# A two-helix minibinder for a DUF86 protein

A tryptophan sits on one helix of the binding site, with a histidine and a proline nearby and several arginines in the surrounding surface. The site belongs to a DUF86 domain-containing protein from Nitrospinota, the target of a 63-residue minibinder. Every structure and binding effect described here is computed, so each is a presumably sensible estimate and none is a measurement.

Target sequence: MASQRTPQIILPHLSWSLARLKEAIEKEDTKYYRGAALQRFRLTYEVALKAIHSFAEQEGNNFLSDESCFQWAEEKQWLKKKPDWISVIQNYNKLKILSGQKFRNNIYNQLQSHYDLLVYMKESMSIALNKKI

Starting binder sequence: SEEREREAERRIEAAYREAFRALGRAFDRFEETGDLGEGVRLFNAALAEFDRQFFRIFREADA

Predicted starting complex, target first:
Amino acid sequence: MASQRTPQIILPHLSWSLARLKEAIEKEDTKYYRGAALQRFRLTYEVALKAIHSFAEQEGNNFLSDESCFQWAEEKQWLKKKPDWISVIQNYNKLKILSGQKFRNNIYNQLQSHYDLLVYMKESMSIALNKKI
Amino acid sequence: SEEREREAERRIEAAYREAFRALGRAFDRFEETGDLGEGVRLFNAALAEFDRQFFRIFREADA
Repeated sequence: MASQRTPQIILPHLSWSLARLKEAIEKEDTKYYRGAALQRFRLTYEVALKAIHSFAEQEGNNFLSDESCFQWAEEKQWLKKKPDWISVIQNYNKLKILSGQKFRNNIYNQLQSHYDLLVYMKESMSIALNKKI
Repeated sequence: SEEREREAERRIEAAYREAFRALGRAFDRFEETGDLGEGVRLFNAALAEFDRQFFRIFREADA
């Protein structure tokens, strides 16, 4: 999934996606809105991975796993101290293959934490991008 | 039912792929024009369409 798109193109979309995720998290907690928030997280995660790849490509890196992407982001100091990106990856993967209400509710309860991790990363990437420009 | 849930998941995945294609077109347009306002409008339009499909599918599966 090497991208033609640069950080300049991806980061605005990540920001827009994070804003929509935040809105969904803040909506009334109903079965339907909870489901929408989980799909917004799925979208945001995929855009975040594209953002990591866009920066990595500029440095000649092509990571083959999501874990390697987040490890690299951590090495770049784009993540908070002791970031729990393992849970982010695991929950993303569960959303793709699990249907039970209990697992979705548990993931929903973690969305604020995942949002906080991803928005911090987006802000750090934006700072990095401005230094390069 | 289990079959209804599997069908709903398949339909949600298809809707998600369509939305992702629309986002790709929005990315391409933004790269070409640099128009931030149009970019956010196209991004939001793709998400709005996905929301419409998601809620429709979810309602039908829940019935």

The binder's first helix runs past target Arg42, Leu43 and Glu46 toward Arg5 and Ile9. Its second helix returns across target Trp16 and Arg40 to Lys31 and Tyr32. Each trial makes substitutions in the working design, meaning the best binder so far.

## Around the turn between the helices

What does G39M, early in the second helix, do to the starting design? It is predicted to diminish binding. Binder Gly39 only grazes target Trp16, and the methionine variant cannot be placed reliably on the target. A long side chain may lack room in these surroundings, but no contacts are available to confirm that.

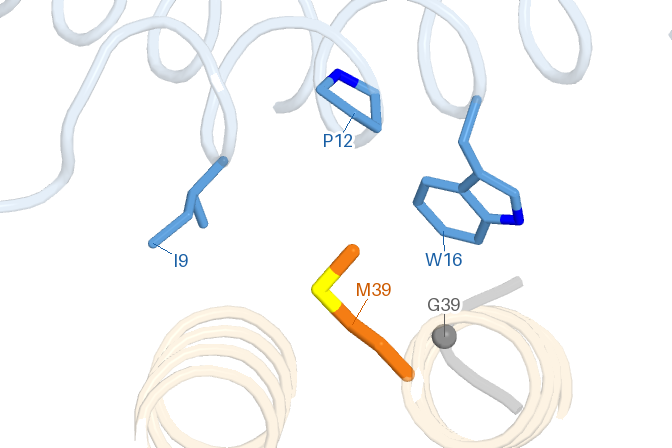
G39M, with the old residue in gray, the new one in orange, and target Ile9, Pro12 and Trp16 in blue. Dashes in these pictures mark polar contacts in a single prediction; only those that persist from model to model count as bonds in the text.

How does F27Y, late in the first helix, fare? Predicted binding is weaker. Binder Phe27 rests against target Arg5, Ile10 and His13, whereas the variant has no dependable bound structure. Tyrosine adds only a hydroxyl, so its extra length or polarity is a plausible cause.

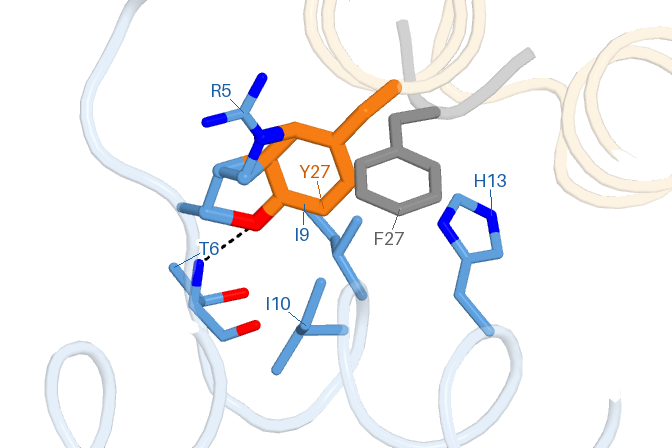
F27Y beside target Arg5, Ile9, Ile10 and His13.

What follows from L36M+G39V in the second helix? The variant is expected to be a much weaker binder. Binder Leu36 originally leans on target Trp16, with Gly39 close by, and the new pair yields no trustworthy pose. Valine is bulkier than glycine and methionine more flexible than leucine, but their effects cannot be separated. The starting design stays.

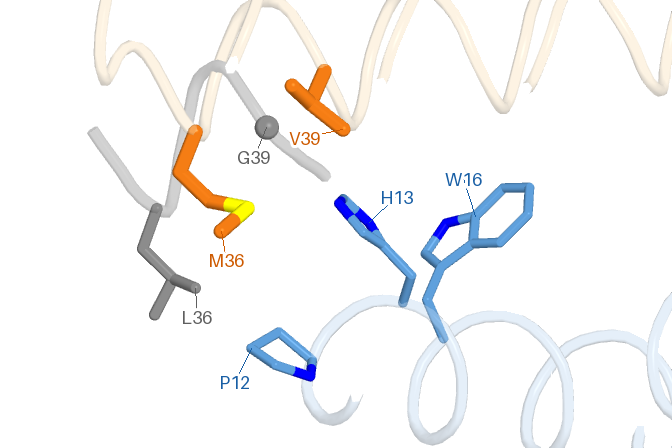
L36M+G39V near target Pro12, His13 and Trp16.

## The two ends of the interface

What happens with F58R, near the binder's C-terminus? It is predicted to boost binding greatly, and it enters the working design. Binder Phe58 lay against target Lys31 and Tyr32. Arginine instead puts a positive charge near that lysine, and binder Phe43 loses its contact with target His13. These changes do not explain the gain, though arginine may suit a water-exposed edge better than phenylalanine does.

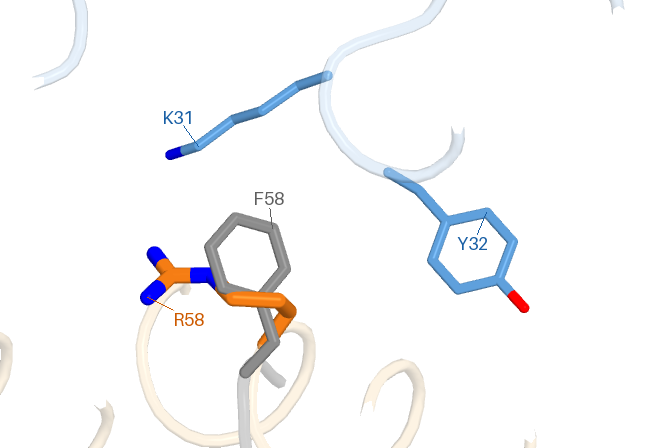
F58R next to target Lys31 and Tyr32.

With binder Arg58 in place, what does G39M do? Predicted binding is far weaker, so glycine stays. Its faint touch on target Trp16 again gives way to a complex that cannot be modelled with confidence. Changing the distant end of the helix apparently does nothing to accommodate methionine here.

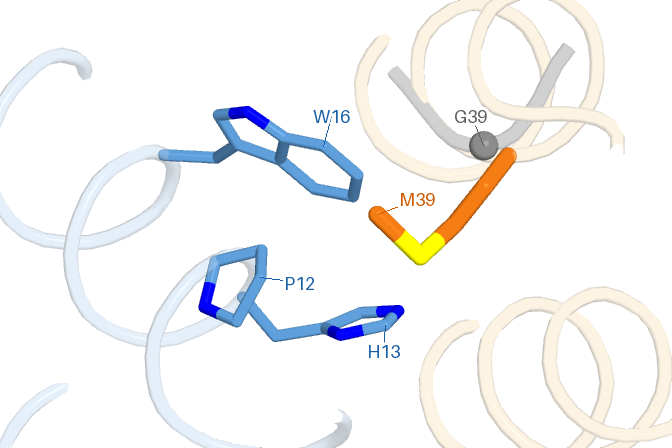
G39M laid onto the earlier design's pose, with target Pro12, His13 and Trp16.

How does the first helix respond to F27L? Predicted binding is about the same, and the working design keeps phenylalanine. Leucine still meets target Arg5 and His13 but lets go of Ile10. Elsewhere, binder Leu47 reaches target Arg40 and binder Arg59 reaches target Tyr32. An aromatic ring seems dispensable at position 27.

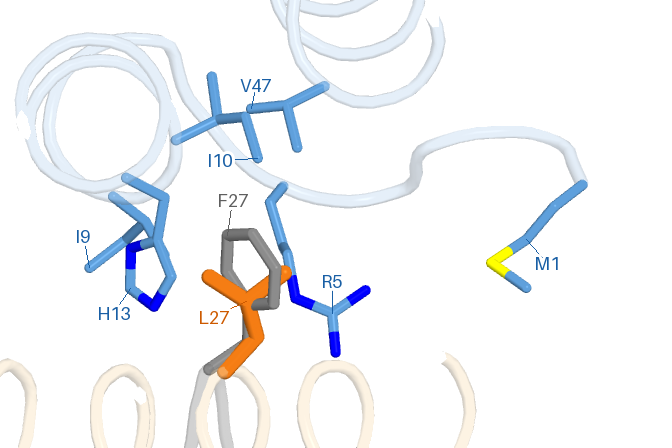
F27L among target Arg5, Ile9, Ile10 and His13.

What comes of E5P+D28Y, at opposite ends of the first helix? The pair is predicted to diminish binding sharply and is set aside. Binder Glu5 only brushes target Arg104, while binder Asp28 forms a salt bridge with target Arg5. No reliable pose emerges for the variant. Proline can disrupt a helix and tyrosine lacks the charge for that bridge, so either could be responsible.

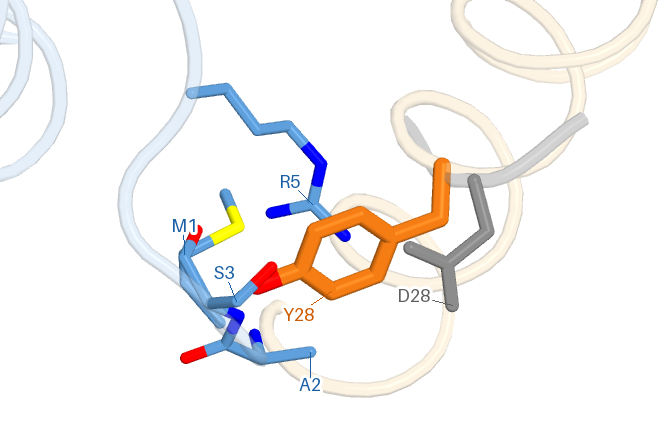
D28Y laid onto the earlier design's pose, near target Met1, Ala2, Ser3 and Arg5.

## The phenylalanines of the binding face

What is the effect of F20K, midway along the first helix? Predicted binding is stronger, and the substitution is carried forward. Binder Phe20 pressed against target Leu43, Glu46 and Lys50, a largely charged patch. Lysine forms a salt bridge with that glutamate, which probably suits the patch better than a nonpolar ring. Binder Leu47 also gains contact with target Arg40, while binder Leu36 leaves target Trp16.

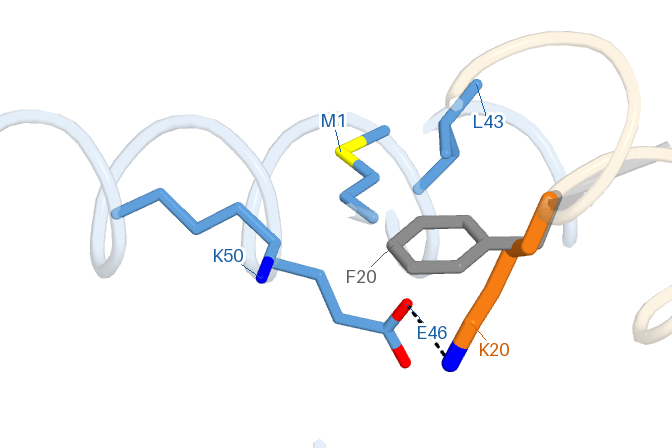
F20K facing target Leu43, Glu46 and Lys50.

How does F30Y, at the end of the first helix, compare? It is expected to give a weaker binder. Binder Phe30 covers target Ile9, Pro12 and His13, whereas tyrosine meets Pro12 and Trp16. Binder Leu36 regains target Trp16, but binder Leu47 and Phe54 lose target Leu43 and Ala36, respectively. The hydroxyl may redirect the ring and shift the binder's seating.

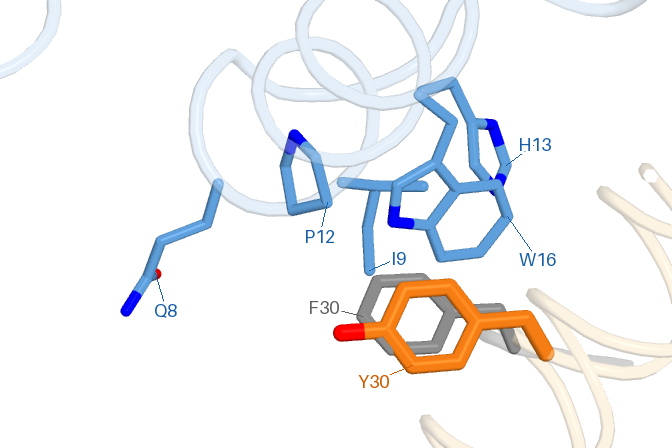
F30Y with target Ile9, Pro12, His13 and Trp16.

What does F54W do in the second helix? It is predicted to diminish binding, so the working design is unchanged. Binder Phe54 lies over target Gly35, Ala36 and Gln39. Tryptophan trades Ala36 for target Tyr32, and binder Phe55 loses that alanine too. The small glycine and alanine form a shallow surface that seems to fit the smaller ring better.

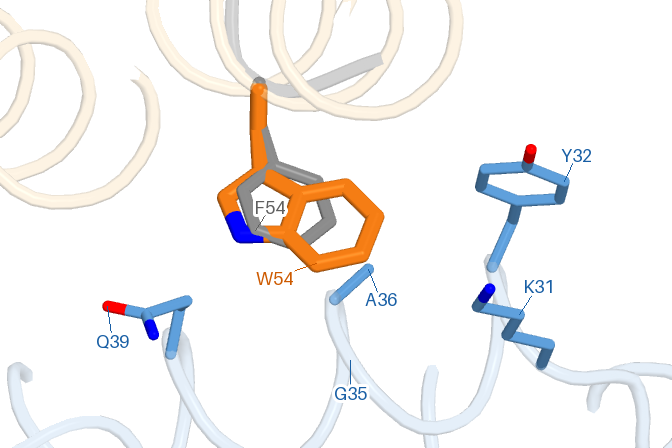
F54W over target Tyr32, Gly35, Ala36 and Gln39.

What results from F27L+G39M, one substitution on each helix? The pair is predicted to boost binding, and both join the working design. Binder Leu27 contacts target Arg5, Ile9 and His13, exchanging Ile10 for Ile9, and binder Met39 settles against target Pro12. Target Trp16 gains packing from binder Leu23 and a hydrogen bond from binder Asn44, and binder Lys20 reaches target Leu43. In exchange, binder Phe30, Val40 and Phe43 lose target His13, Trp16 and Ser17, respectively.

Separately, F27L left predicted binding level and G39M weakened it, so the smaller leucine may make room for methionine. Those trials lacked binder Lys20, however, and it may also contribute.

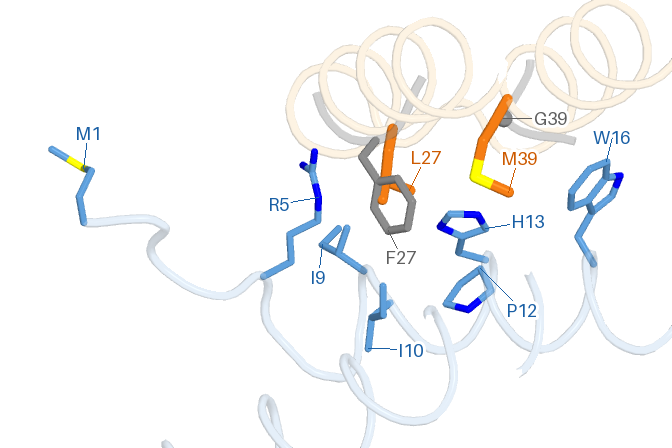
F27L+G39M around target Arg5, Ile9, Pro12, His13 and Trp16.

## The charged positions

Does D62Y, at the binder's tail, change anything? Predicted binding hardly moves, and aspartate is retained. Binder Asp62 now only skims target Lys31, and tyrosine finds no lasting partner. Binder Phe55 loses target Ala36 at no evident cost. The tail probably contributes little.

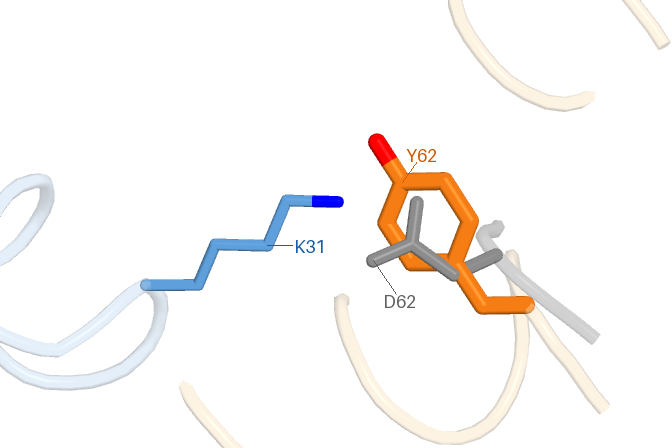
D62Y near target Lys31.

What about E13R, a charge reversal in the first helix? The variant is expected to bind about as well and is not adopted. Binder Glu13 forms a salt bridge with target Arg42, while arginine makes no stable contact. That bridge may be worth little, as is common where water competes for both charges.

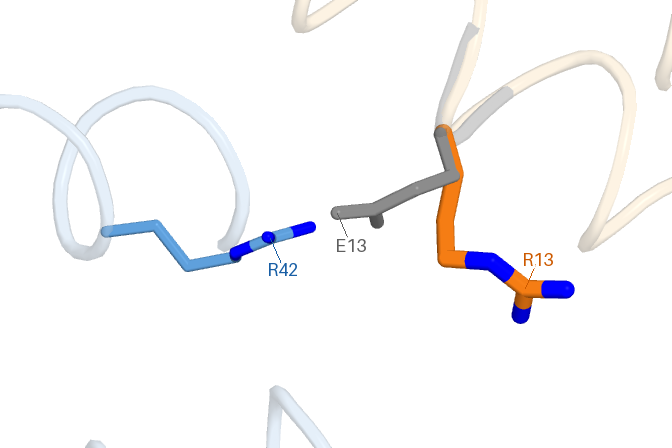
E13R beside target Arg42.

How does K20H+D51Y, spanning both helices, turn out? Predicted binding is much weaker, and neither substitution is kept. At binder position 20, histidine reduces the salt bridge with target Glu46 to a hydrogen bond and gives up target Leu43. At position 51, tyrosine replaces the salt bridge to target Arg40 with packing on Ala36 and Arg40 and a hydrogen bond to the Ala36 backbone. Binder Leu47 also loses that arginine. The missing charge pairs are the likely cause, though their shares are unknown.

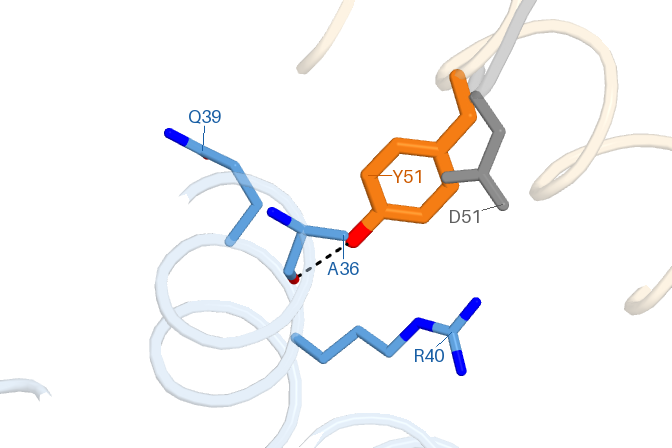
D51Y with target Ala36, Gln39 and Arg40.

## Packing around the target's histidine and leucine

What does L23Y+E31G do to the first helix's fit? Predicted binding is essentially unchanged, and the working design stands. Tyrosine keeps the hold of binder Leu23 on target Trp16 and Leu43 and adds His13. Glycine gives up binder Glu31's salt bridge to target Arg5 and most of its contact with Ile9. Binder Glu9 also meets target Ser99. Gains and losses may cancel, or each may be small.

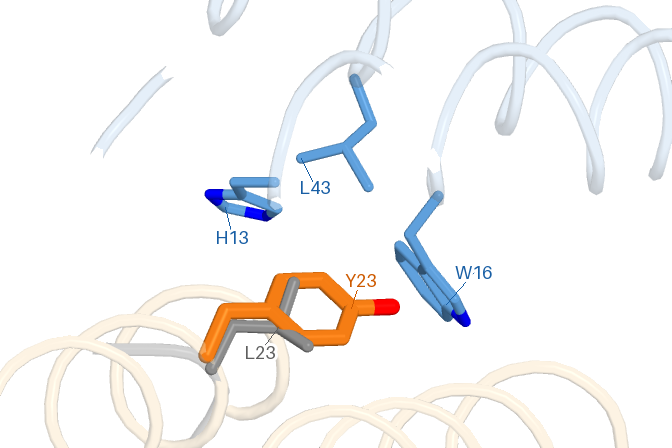
L23Y among target His13, Trp16 and Leu43.

Where does Y16F+F43M, with one change per helix, leave the design? It is expected to be a comparable binder and is not carried forward. Without its hydroxyl, binder residue 16 loses hydrogen bonds to target Glu46 and the Leu43 backbone, but its ring lies against Gln39, Arg42 and Leu43. Binder Met43 covers target His13 and Trp16 as phenylalanine did, and binder Val40 returns to that tryptophan. The preserved packing may be enough.

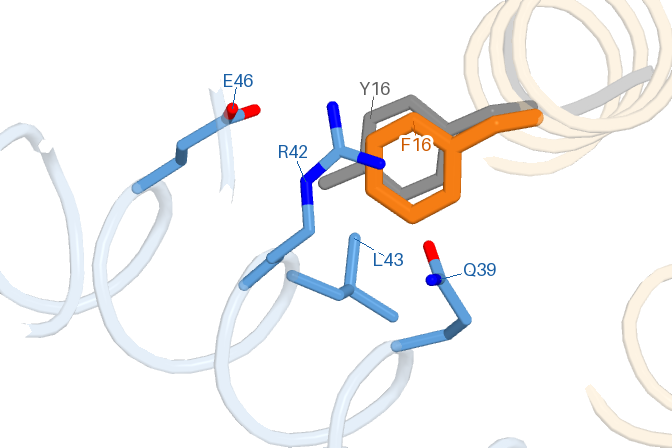
Y16F against target Gln39, Arg42, Leu43 and Glu46.

What is the result of L27T, near the turn? Predicted binding stays level, and leucine remains. Threonine touches only target Arg5, whereas binder Leu27 also reaches target Ile9 and His13. Those extra contacts appear to matter little.

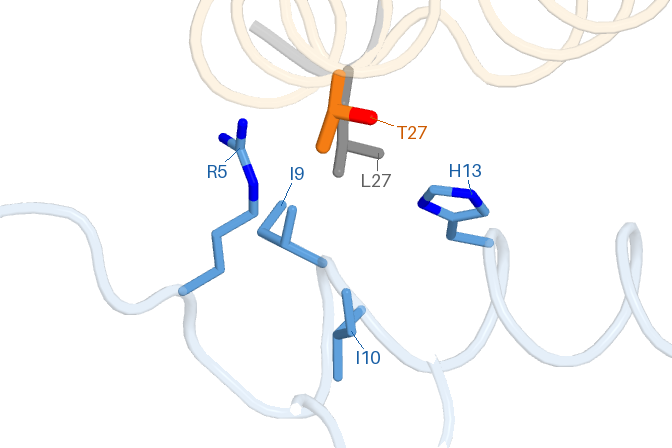
L27T near target Arg5, Ile9, Ile10 and His13.

How do the two helices take L27V+F43L? No clear change in binding is predicted, so neither is adopted. Binder Val27 keeps target Arg5 and His13 but not Ile9, and binder Leu43 keeps target His13 and Trp16. Binder Glu31 loses its salt bridge to target Arg5. Both substituted positions seem to tolerate smaller nonpolar side chains.

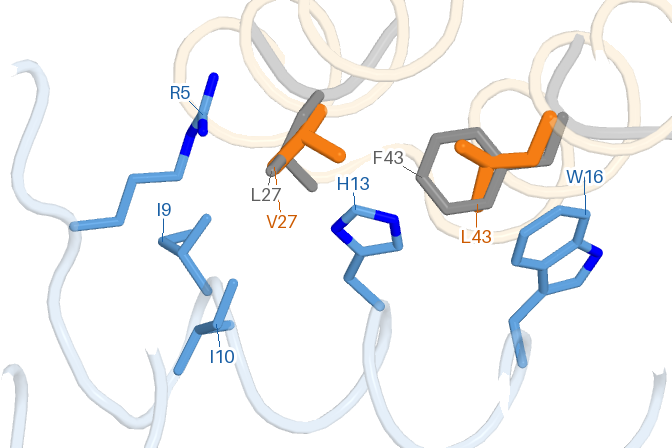
L27V+F43L with target Arg5, Ile9, His13 and Trp16.

## The whole interface

The best design overall carries F20K+F27L+G39M+F58R. It is expected to be a far stronger binder than the start, and its interface is modelled with confidence.

Its sequence: SEEREREAERRIEAAYREAKRALGRALDRFEETGDLGEMVRLFNAALAEFDRQFFRIRREADA

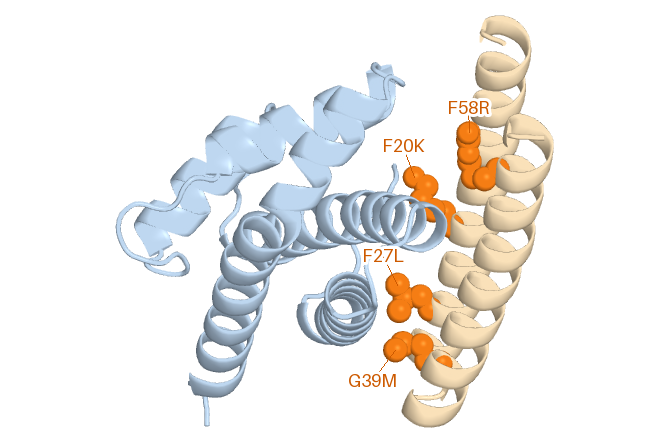
The final complex, with the target in pale blue, the binder in pale orange and the side chains that differ from the start as orange spheres.

The predictions favor a nonpolar core in which binder Leu23, Phe43 and Leu47 surround target Trp16, while binder Asn44 offers it a hydrogen bond. Binder Phe30 and Met39 cover target Pro12, although that methionine is favored only in a design that also has Leu27 and Lys20. Binder position 27 then accepts leucine, threonine or valine, and position 43 tolerates methionine or leucine in the pairs tried. Farther along, an aromatic ring at binder position 16 lies on target Arg42 and Leu43, and binder Phe54 and Phe55 cover the surface around target Ala36.

Beside this core, the predictions favor complementary charges, with binder Lys20 facing target Glu46, binder Asp51 facing target Arg40 and probably binder Asp28 facing target Arg5. Only the lysine is tested alone. They also strongly prefer arginine to phenylalanine at binder position 58, for reasons the contacts leave open, and are indifferent to the changes tried at 13 and 62. They argue against tyrosine at 27 or 30, tryptophan at 54, added bulk at 39 while Phe27 remains, and trading the central salt bridges for neutral contacts.